Client: My target is a DUF946 domain-containing protein from Pseudonocardiaceae, possibly just one domain of it: MSEIQEVRPVEHADLGGEPTLLVGTTSTFKWVWSDSESGSRRDVTIWRPQPTDGYQLVGDYAQGNYNKHPNATAITVKSVNDGNSPHPILMAPQRYVQIWKDKGSRGKHNGAIWFPEPPDGYVSLGYVATKGFSAPKNLNYACIRRDWAREAGVGPSVWSDAKSGADEAVTAYPIIGVSAAFVAQGNYDKWVGTAWQLNLQSAHEPELG

My starting antibody Fv is: VH: EVQLVESGGGLIQPGGSLRLSCAASGFTISLHNTSWVRQAPGKGLEWVSVIKRSGDIHYADSVKGRFTISRDNSKNTLYLQMSSLRAEDTAVYYCARLKNSQLLYWGQGTMVTVSS VL: DIQMTQSPFTLSASVGDRVTITCRASQSIDSELNWYQQKPGKAPKLLIYAATVLESGVPSRFSGSESGTDFTLTISSLQPEDFATYYCQQDHDYPWTFGQGTKVEIK

Computed backbone of the complex, before any changes:
Amino acid sequence: MSEIQEVRPVEHADLGGEPTLLVGTTSTFKWVWSDSESGSRRDVTIWRPQPTDGYQLVGDYAQGNYNKHPNATAITVKSVNDGNSPHPILMAPQRYVQIWKDKGSRGKHNGAIWFPEPPDGYVSLGYVATKGFSAPKNLNYACIRRDWAREAGVGPSVWSDAKSGADEAVTAYPIIGVSAAFVAQGNYDKWVGTAWQLNLQSAHEPELG
Amino acid sequence: EVQLVESGGGLIQPGGSLRLSCAASGFTISLHNTSWVRQAPGKGLEWVSVIKRSGDIHYADSVKGRFTISRDNSKNTLYLQMSSLRAEDTAVYYCARLKNSQLLYWGQGTMVTVSS
Amino acid sequence: DIQMTQSPFTLSASVGDRVTITCRASQSIDSELNWYQQKPGKAPKLLIYAATVLESGVPSRFSGSESGTDFTLTISSLQPEDFATYYCQQDHDYPWTFGQGTKVEIK
Repeated sequence: MSEIQEVRPVEHADLGGEPTLLVGTTSTFKWVWSDSESGSRRDVTIWRPQPTDGYQLVGDYAQGNYNKHPNATAITVKSVNDGNSPHPILMAPQRYVQIWKDKGSRGKHNGAIWFPEPPDGYVSLGYVATKGFSAPKNLNYACIRRDWAREAGVGPSVWSDAKSGADEAVTAYPIIGVSAAFVAQGNYDKWVGTAWQLNLQSAHEPELG
Repeated sequence: EVQLVESGGGLIQPGGSLRLSCAASGFTISLHNTSWVRQAPGKGLEWVSVIKRSGDIHYADSVKGRFTISRDNSKNTLYLQMSSLRAEDTAVYYCARLKNSQLLYWGQGTMVTVSS
Repeated sequence: DIQMTQSPFTLSASVGDRVTITCRASQSIDSELNWYQQKPGKAPKLLIYAATVLESGVPSRFSGSESGTDFTLTISSLQPEDFATYYCQQDHDYPWTFGQGTKVEIK
């Protein structure tokens, strides 16, 4: 039996504490979607990281195979001392923009890929997927305030839907520096967008330019 | 910027034929799904046809066998060849570029009138 | 074919009013429902796709909702530029079909 101590919140537990960002990880995932039986040249399974302890999602994991046991570690985030900030470090996306749906593919499962569009002054790290074509609901996704983020590169594509029969094209790329997160674009070309990673030294740089 | 410009509308007698053109700029027509949508005067919108980047084509039942959608990739132009025209084909014809099956970018339309 | 039944056909409203337009699909369409706005003499403009997702640049006073085969477009506080005709459209199955339209007029 796990020992769960009831901890009364310490009044002013954040004495002298400035708003800050904590980075967590999880290796617990739920299956979201796969391109199985599509006939595409490459394989993907998309998994949803399952944060605990008040940590929030920053992207789904695109696994370049159909293994049923993902062997990955996803980044998660949590802010502290930030509840009364007019501009908190973490905010929900203002909406989800559909980058791609697998409509027209021969794949076994309907699915879509979404960009979590951040509010002004924030960025999103990883993209998310859905089973079906409806926008994501209740993800507890966190967009990162711009001063806690910096640009990231992307690695070689992990997947594309080439030869799937889908109406639209998509390619997914892993984000360098954000474990188990990806970005996607609606073509088969080299990545041309902007990807983001955490800037964990922001607390030591109080004025940025 | 994405632009679509329809042309080729006009007055035609029932049973006649007409070809509409839609000149595309700001994107390569062969890489996208494109569609025709029409609107009779004072009436609602009616989807007519789509050609997908794969080359797959679909038509509304009301125009099957009479209308042919096509594109000329070298001219970056979408076409609608209409034949056996009827009075109920009288409409403004729009071309559109799709994004994930949504009709996102529209032209200004060209008027086709089918009348004796 | 999937029929889209839209109501009302005409709606009179004042600036500042909350406006609700409904659309019913004749079968399940897996959220593949779009809303368009059209002003006289102009091409339609996409407002909402996937039943609930606001297109880029569309004001936040517009929203979409769904329940089963019933879909709703809401304008939370009508503005002068919102007097127009609104159409729902399914892109679930061919042929793609539109509702008959709802004209929103000045009261």

How does it sit?

Consultant: All structures and binding outcomes here are computer predictions, not measurements. Numbering is sequential along the heavy chain (HC), light chain (LC) and target.

HC N33, K52 and R53 meet the target's acidic loop around D167 and E168. HC N100 and LC Y49 hydrogen-bond to the backbone of target Q98, in a strand. LC E32 and D91 form salt bridges with target K101, and E32 also reaches K103. This design is our first reference.

Client: Give a verdict on HC N33H/LC Y49N: tighter, looser or the same?

Consultant: Much looser, by prediction. HC N33, in CDR-H1, hydrogen-bonds to target E168, while framework residue LC Y49 rests against Q98. The mutant has no reliable pose, so I cannot divide the blame between the substitutions.

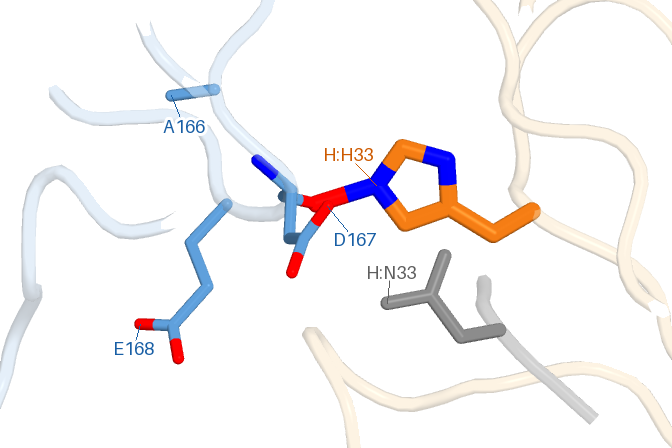
HC N33H near target A166, D167 and E168, with the old side chain gray, the new one orange and target residues blue. Throughout, dashed lines are the polar contacts of just the one model drawn; the description keeps to bonds found in a majority of the models.

Client: Would HC N33S beat the reference?

Consultant: Most likely, yes. Serine gives up the hydrogen bond to target E168 and only grazes D167 and E168, but HC N100 gains a bond to the target's I99 backbone. The smaller residue may let neighboring loops settle better. This mutant becomes the reference.

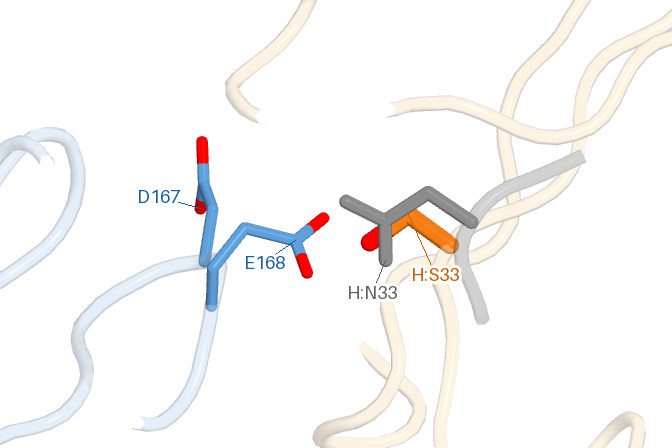
HC N33S beside target D167 and E168.

Client: What happens with HC K99F/LC S31A?

Consultant: Binding probably stays level. In CDR-H3, a lysine that brushes target Q98 becomes a phenylalanine lying against I99. In CDR-L1, alanine keeps contact with target S134 but lacks serine's hydrogen bond. HC N100 also loses its I99 backbone bond and gains one to Q98. Gains and losses may cancel, and the reference stands.

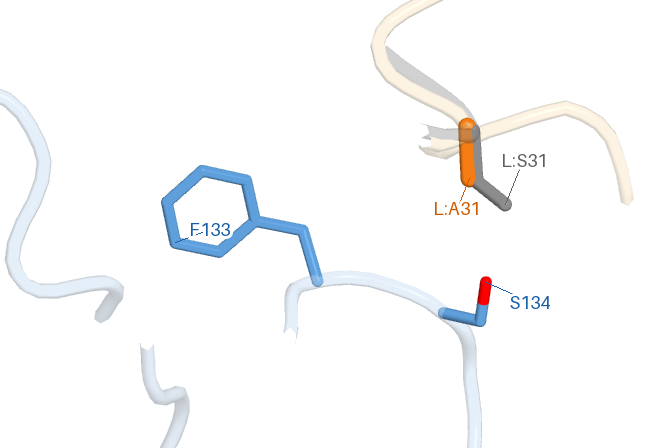
LC S31A beside target F133 and S134.

Client: Suppose I introduce LC Y49W.

Consultant: Predicted binding drops sharply, with no dependable pose. Tyrosine both lies against target Q98 and hydrogen-bonds to its backbone. Tryptophan is still aromatic, but it is bulkier and has no hydroxyl, so it probably cannot reproduce that fit.

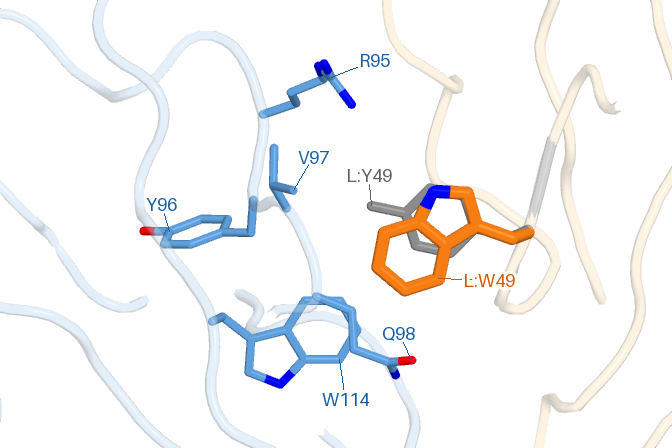
LC Y49W laid onto the earlier design's pose, with target R95 to Q98 and W114.

Client: Your verdict on HC S101Q/LC S31N?

Consultant: Far looser, the model suggests. HC S101, in CDR-H3, lightly touches target K101, K103 and D167, and LC S31 bonds to S134. Both substitutions add bulk, so crowding is plausible, but without a credible pose I cannot say where.

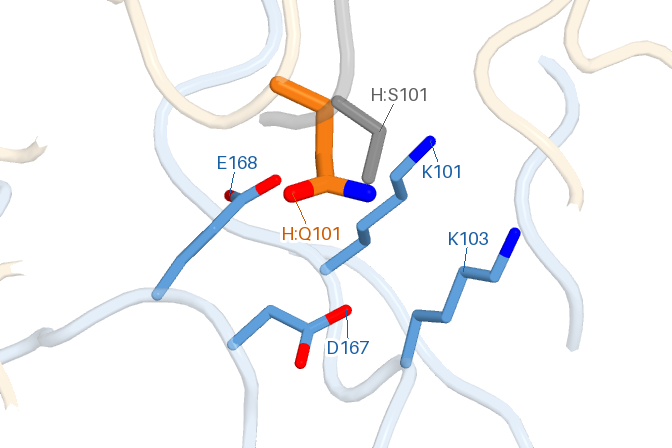
HC S101Q among target K101, K103, D167 and E168.

Client: Would HC R53W outdo the reference?

Consultant: Probably not; it should fall far short. In the reference, this CDR-H2 arginine forms a salt bridge with target D161, hydrogen-bonds to the backbone of A166, D167 and E168, and lies along that loop. Tryptophan lacks the charge and the multiple hydrogen-bond donors, which may explain why no convincing pose emerges.

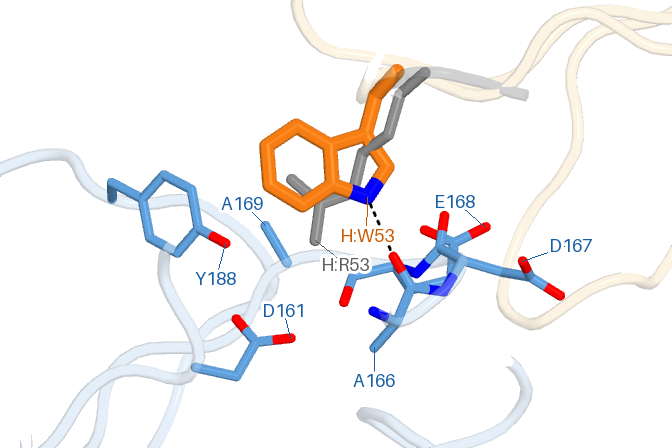
HC R53W with target D161, A166 to A169 and Y188.

Client: What does LC Y49S do?

Consultant: Binding probably deteriorates badly, and the pose becomes uncertain. Serine keeps a hydroxyl, but is presumably too short to reach the target's Q98 backbone, and it has no ring to lay against that residue.

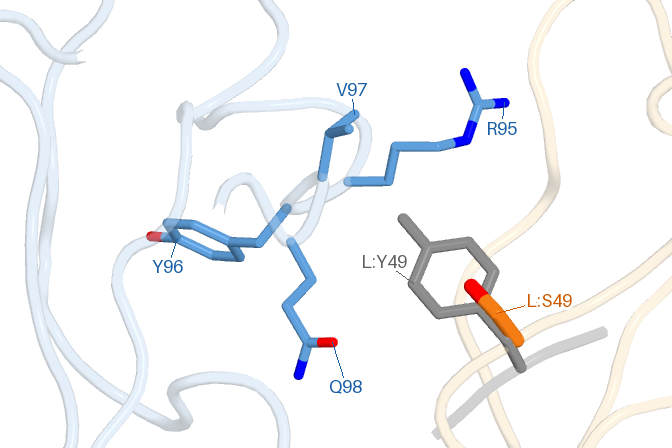
LC Y49S beside target R95 to Q98.

Client: Say I introduce HC R53Y.

Consultant: Expected binding decreases, though less than with tryptophan. Tyrosine still lies against target D167 and E168, but the D161 salt bridge and the backbone hydrogen bonds disappear. Covering this acidic loop seems a poor replacement for bonding to it.

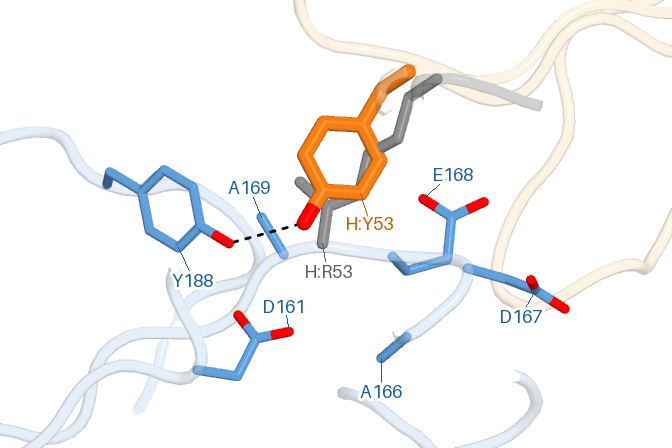
HC R53Y with target D161, A166 to A169 and Y188.

Client: Tighter or looser with HC Q102Y/LC Y49H?

Consultant: Predicted to be much looser, with no trustworthy pose. HC Q102, in CDR-H3, and LC Y49 both hydrogen-bond to target Q98, so this changes two of its partners at once. Given the other LC Y49 mutants, histidine could be enough to explain the loss, leaving HC Q102Y unjudged.

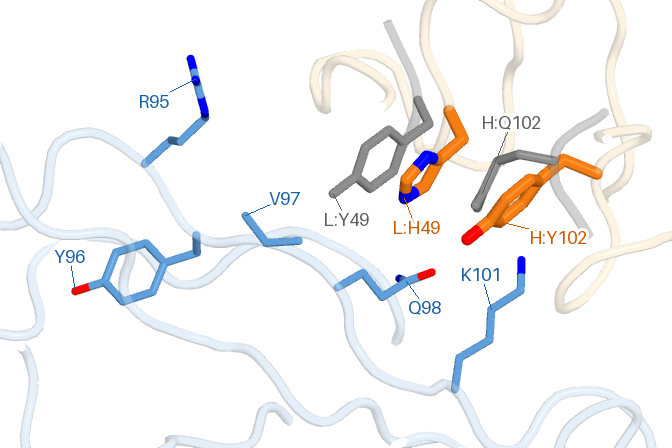
HC Q102Y/LC Y49H around target R95 to Q98 and K101.

Client: If HC S101V were built, would it beat the reference?

Consultant: Probably not, and by a wide margin. No pose is well supported, although serine only skims target K101, K103 and D167. Valine puts a branched, nonpolar group among those charges. Taken with the glutamine mutant, this suggests a spot that needs something small and polar.

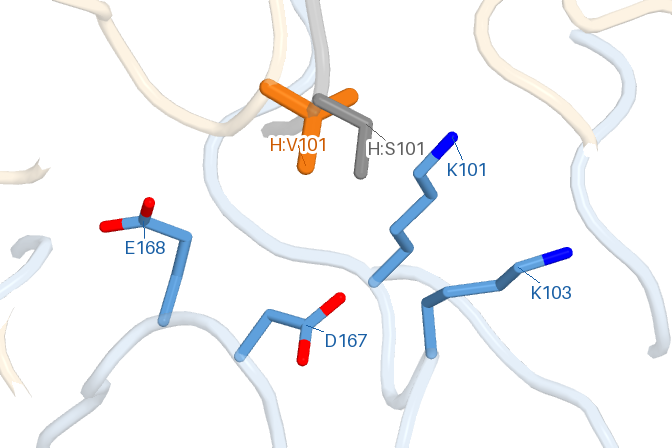
HC S101V among target K101, K103, D167 and E168.

Client: How does binding respond to LC Y49M?

Consultant: It probably weakens greatly, again without a settled pose. Methionine offers nonpolar bulk, but neither a flat ring nor a hydroxyl for target Q98. Tyrosine's combination of the two appears to matter.

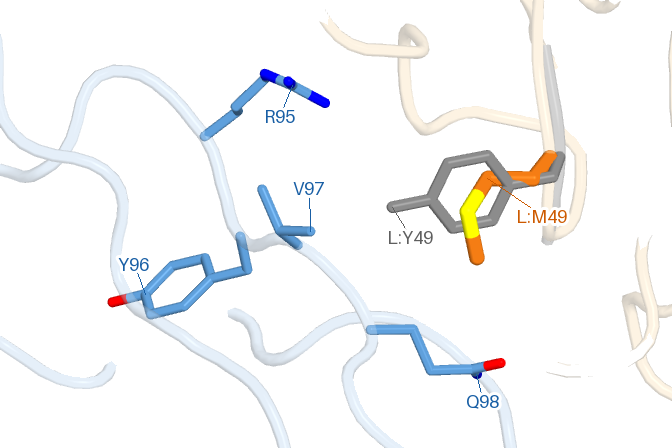
LC Y49M beside target R95 to Q98.

Client: And if I introduce HC N100R?

Consultant: Computed binding decreases steeply. This CDR-H3 asparagine bonds to the backbone of target Q98 and I99 and nestles against W100. Arginine loses those contacts and makes only a bond from its own backbone to E168. HC S101 gains a bond to target D167, apparently too little compensation. The strand seems to suit a short amide.

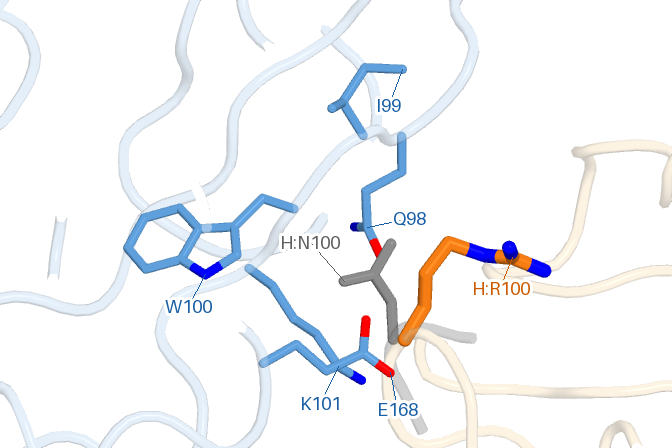
HC N100R with target Q98 to K101 and E168.

Client: What is the verdict on HC Q102R/LC W96Y?

Consultant: Tighter, as modelled. Arginine preserves the hydrogen bond to target Q98, while LC position 96, in CDR-L3, has no lasting target contact with either ring. HC S101 gains a bond to target K101, and HC K52 loses its packing against D167. The loops may be shifting subtly, but neither substitution can be credited alone. Both enter the reference.

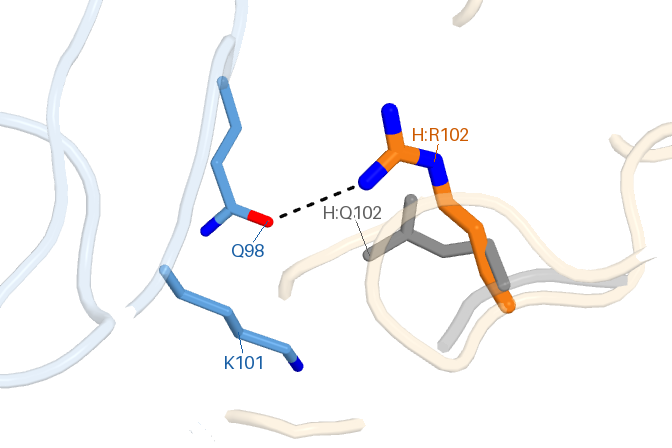
HC Q102R near target Q98 and K101.

Client: Would HC L31K/K99F improve on that?

Consultant: Most likely, yes. HC position 31, in CDR-H1, stays clear of the target either way. HC K99 just brushes target E168, and phenylalanine lightly touches Q98, I99 and E168. Such faint contacts do not explain the gain, and HC K99F was earlier part of a level pair. Both substitutions are carried forward.

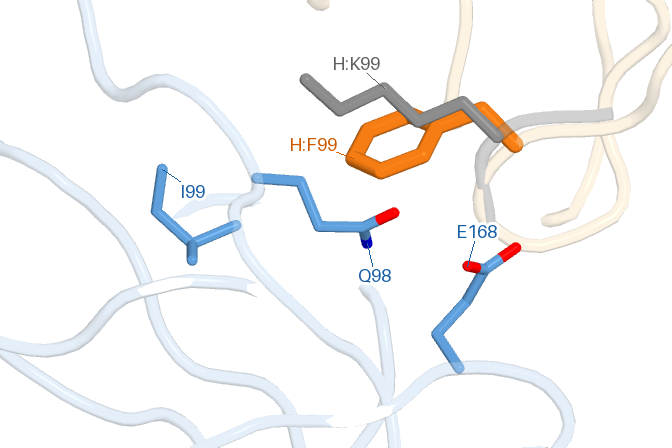
HC K99F near target Q98, I99 and E168.

Client: What happens with LC D30S/E55T?

Consultant: Binding probably deteriorates. LC D30, in CDR-L1, rests on target F133, and LC E55, in CDR-L2, grazes R95. Neither replacement holds a contact, and the backbone bond from LC L54 to target R95 also goes. Shorter side chains and lost negative charge could both contribute. The reference stays.

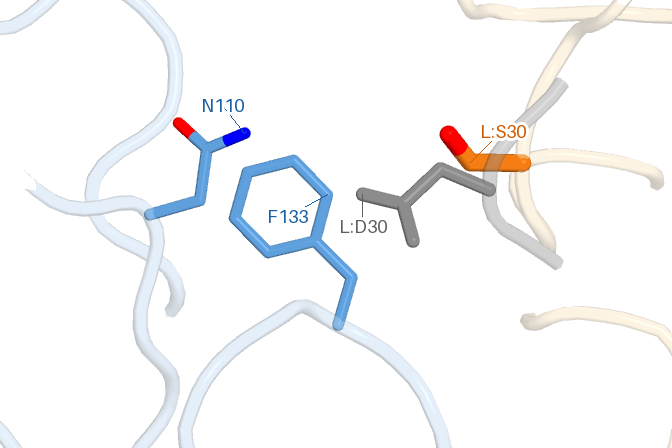
LC D30S near target N110 and F133.

Client: Suppose I introduce HC S33N/LC L54Q.

Consultant: Predicted binding stays put. The restored asparagine hydrogen-bonds to target D167, which serine only brushes. In CDR-L2, glutamine bonds to target R95, as leucine's backbone already does. An added hydrogen bond need not bring a net gain, and neither substitution is kept.

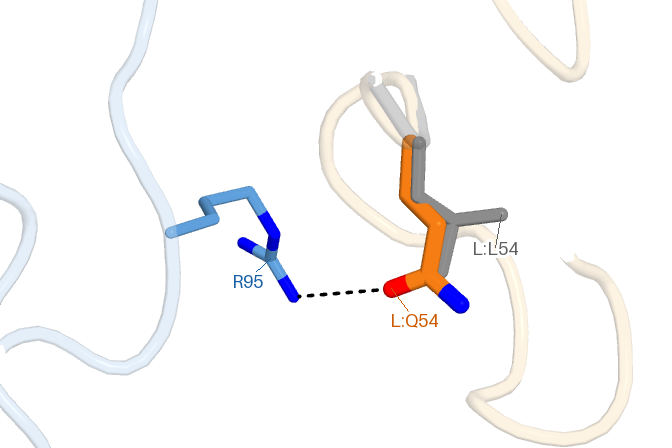
LC L54Q beside target R95.

Client: Which design comes out best overall?

Consultant: The one carrying HC L31K/N33S/K99F/Q102R/LC W96Y. It has a confidently modelled interface and is predicted to bind far better than the start.

Its sequence is: VH: EVQLVESGGGLIQPGGSLRLSCAASGFTISKHSTSWVRQAPGKGLEWVSVIKRSGDIHYADSVKGRFTISRDNSKNTLYLQMSSLRAEDTAVYYCARLFNSRLLYWGQGTMVTVSS VL: DIQMTQSPFTLSASVGDRVTITCRASQSIDSELNWYQQKPGKAPKLLIYAATVLESGVPSRFSGSESGTDFTLTISSLQPEDFATYYCQQDHDYPYTFGQGTKVEIK

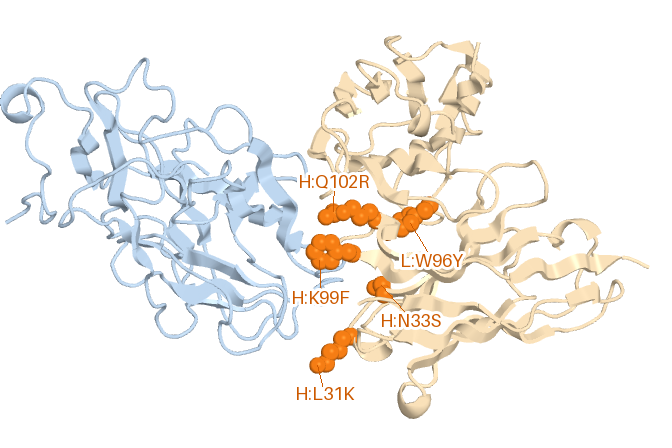
The whole final complex, with the target pale blue, the binder pale orange and side chains that differ from the start as orange spheres.

Client: So what does this target want from a binder?

Consultant: The predictions favor arginine at HC 53, bonding to target D161 and the A166 to E168 backbone, with HC K52 pairing with D167. Along the target's Q98 to K101 strand, they favor tyrosine at LC 49, asparagine at HC 100, a small serine at HC 101 and a hydrogen-bonding partner for Q98, such as arginine, at HC 102. Acidic LC E32 and D91 complement the target's lysines in the final model, though neither was varied.

Predicted gains come from positions around those anchors: serine at HC 33, whose advantage may depend on context, and the pairs HC Q102R/LC W96Y and HC L31K/K99F. The predictions argue against replacing LC Y49, putting aromatics at HC 53, enlarging HC N100 or S101, and removing LC D30 and E55 together.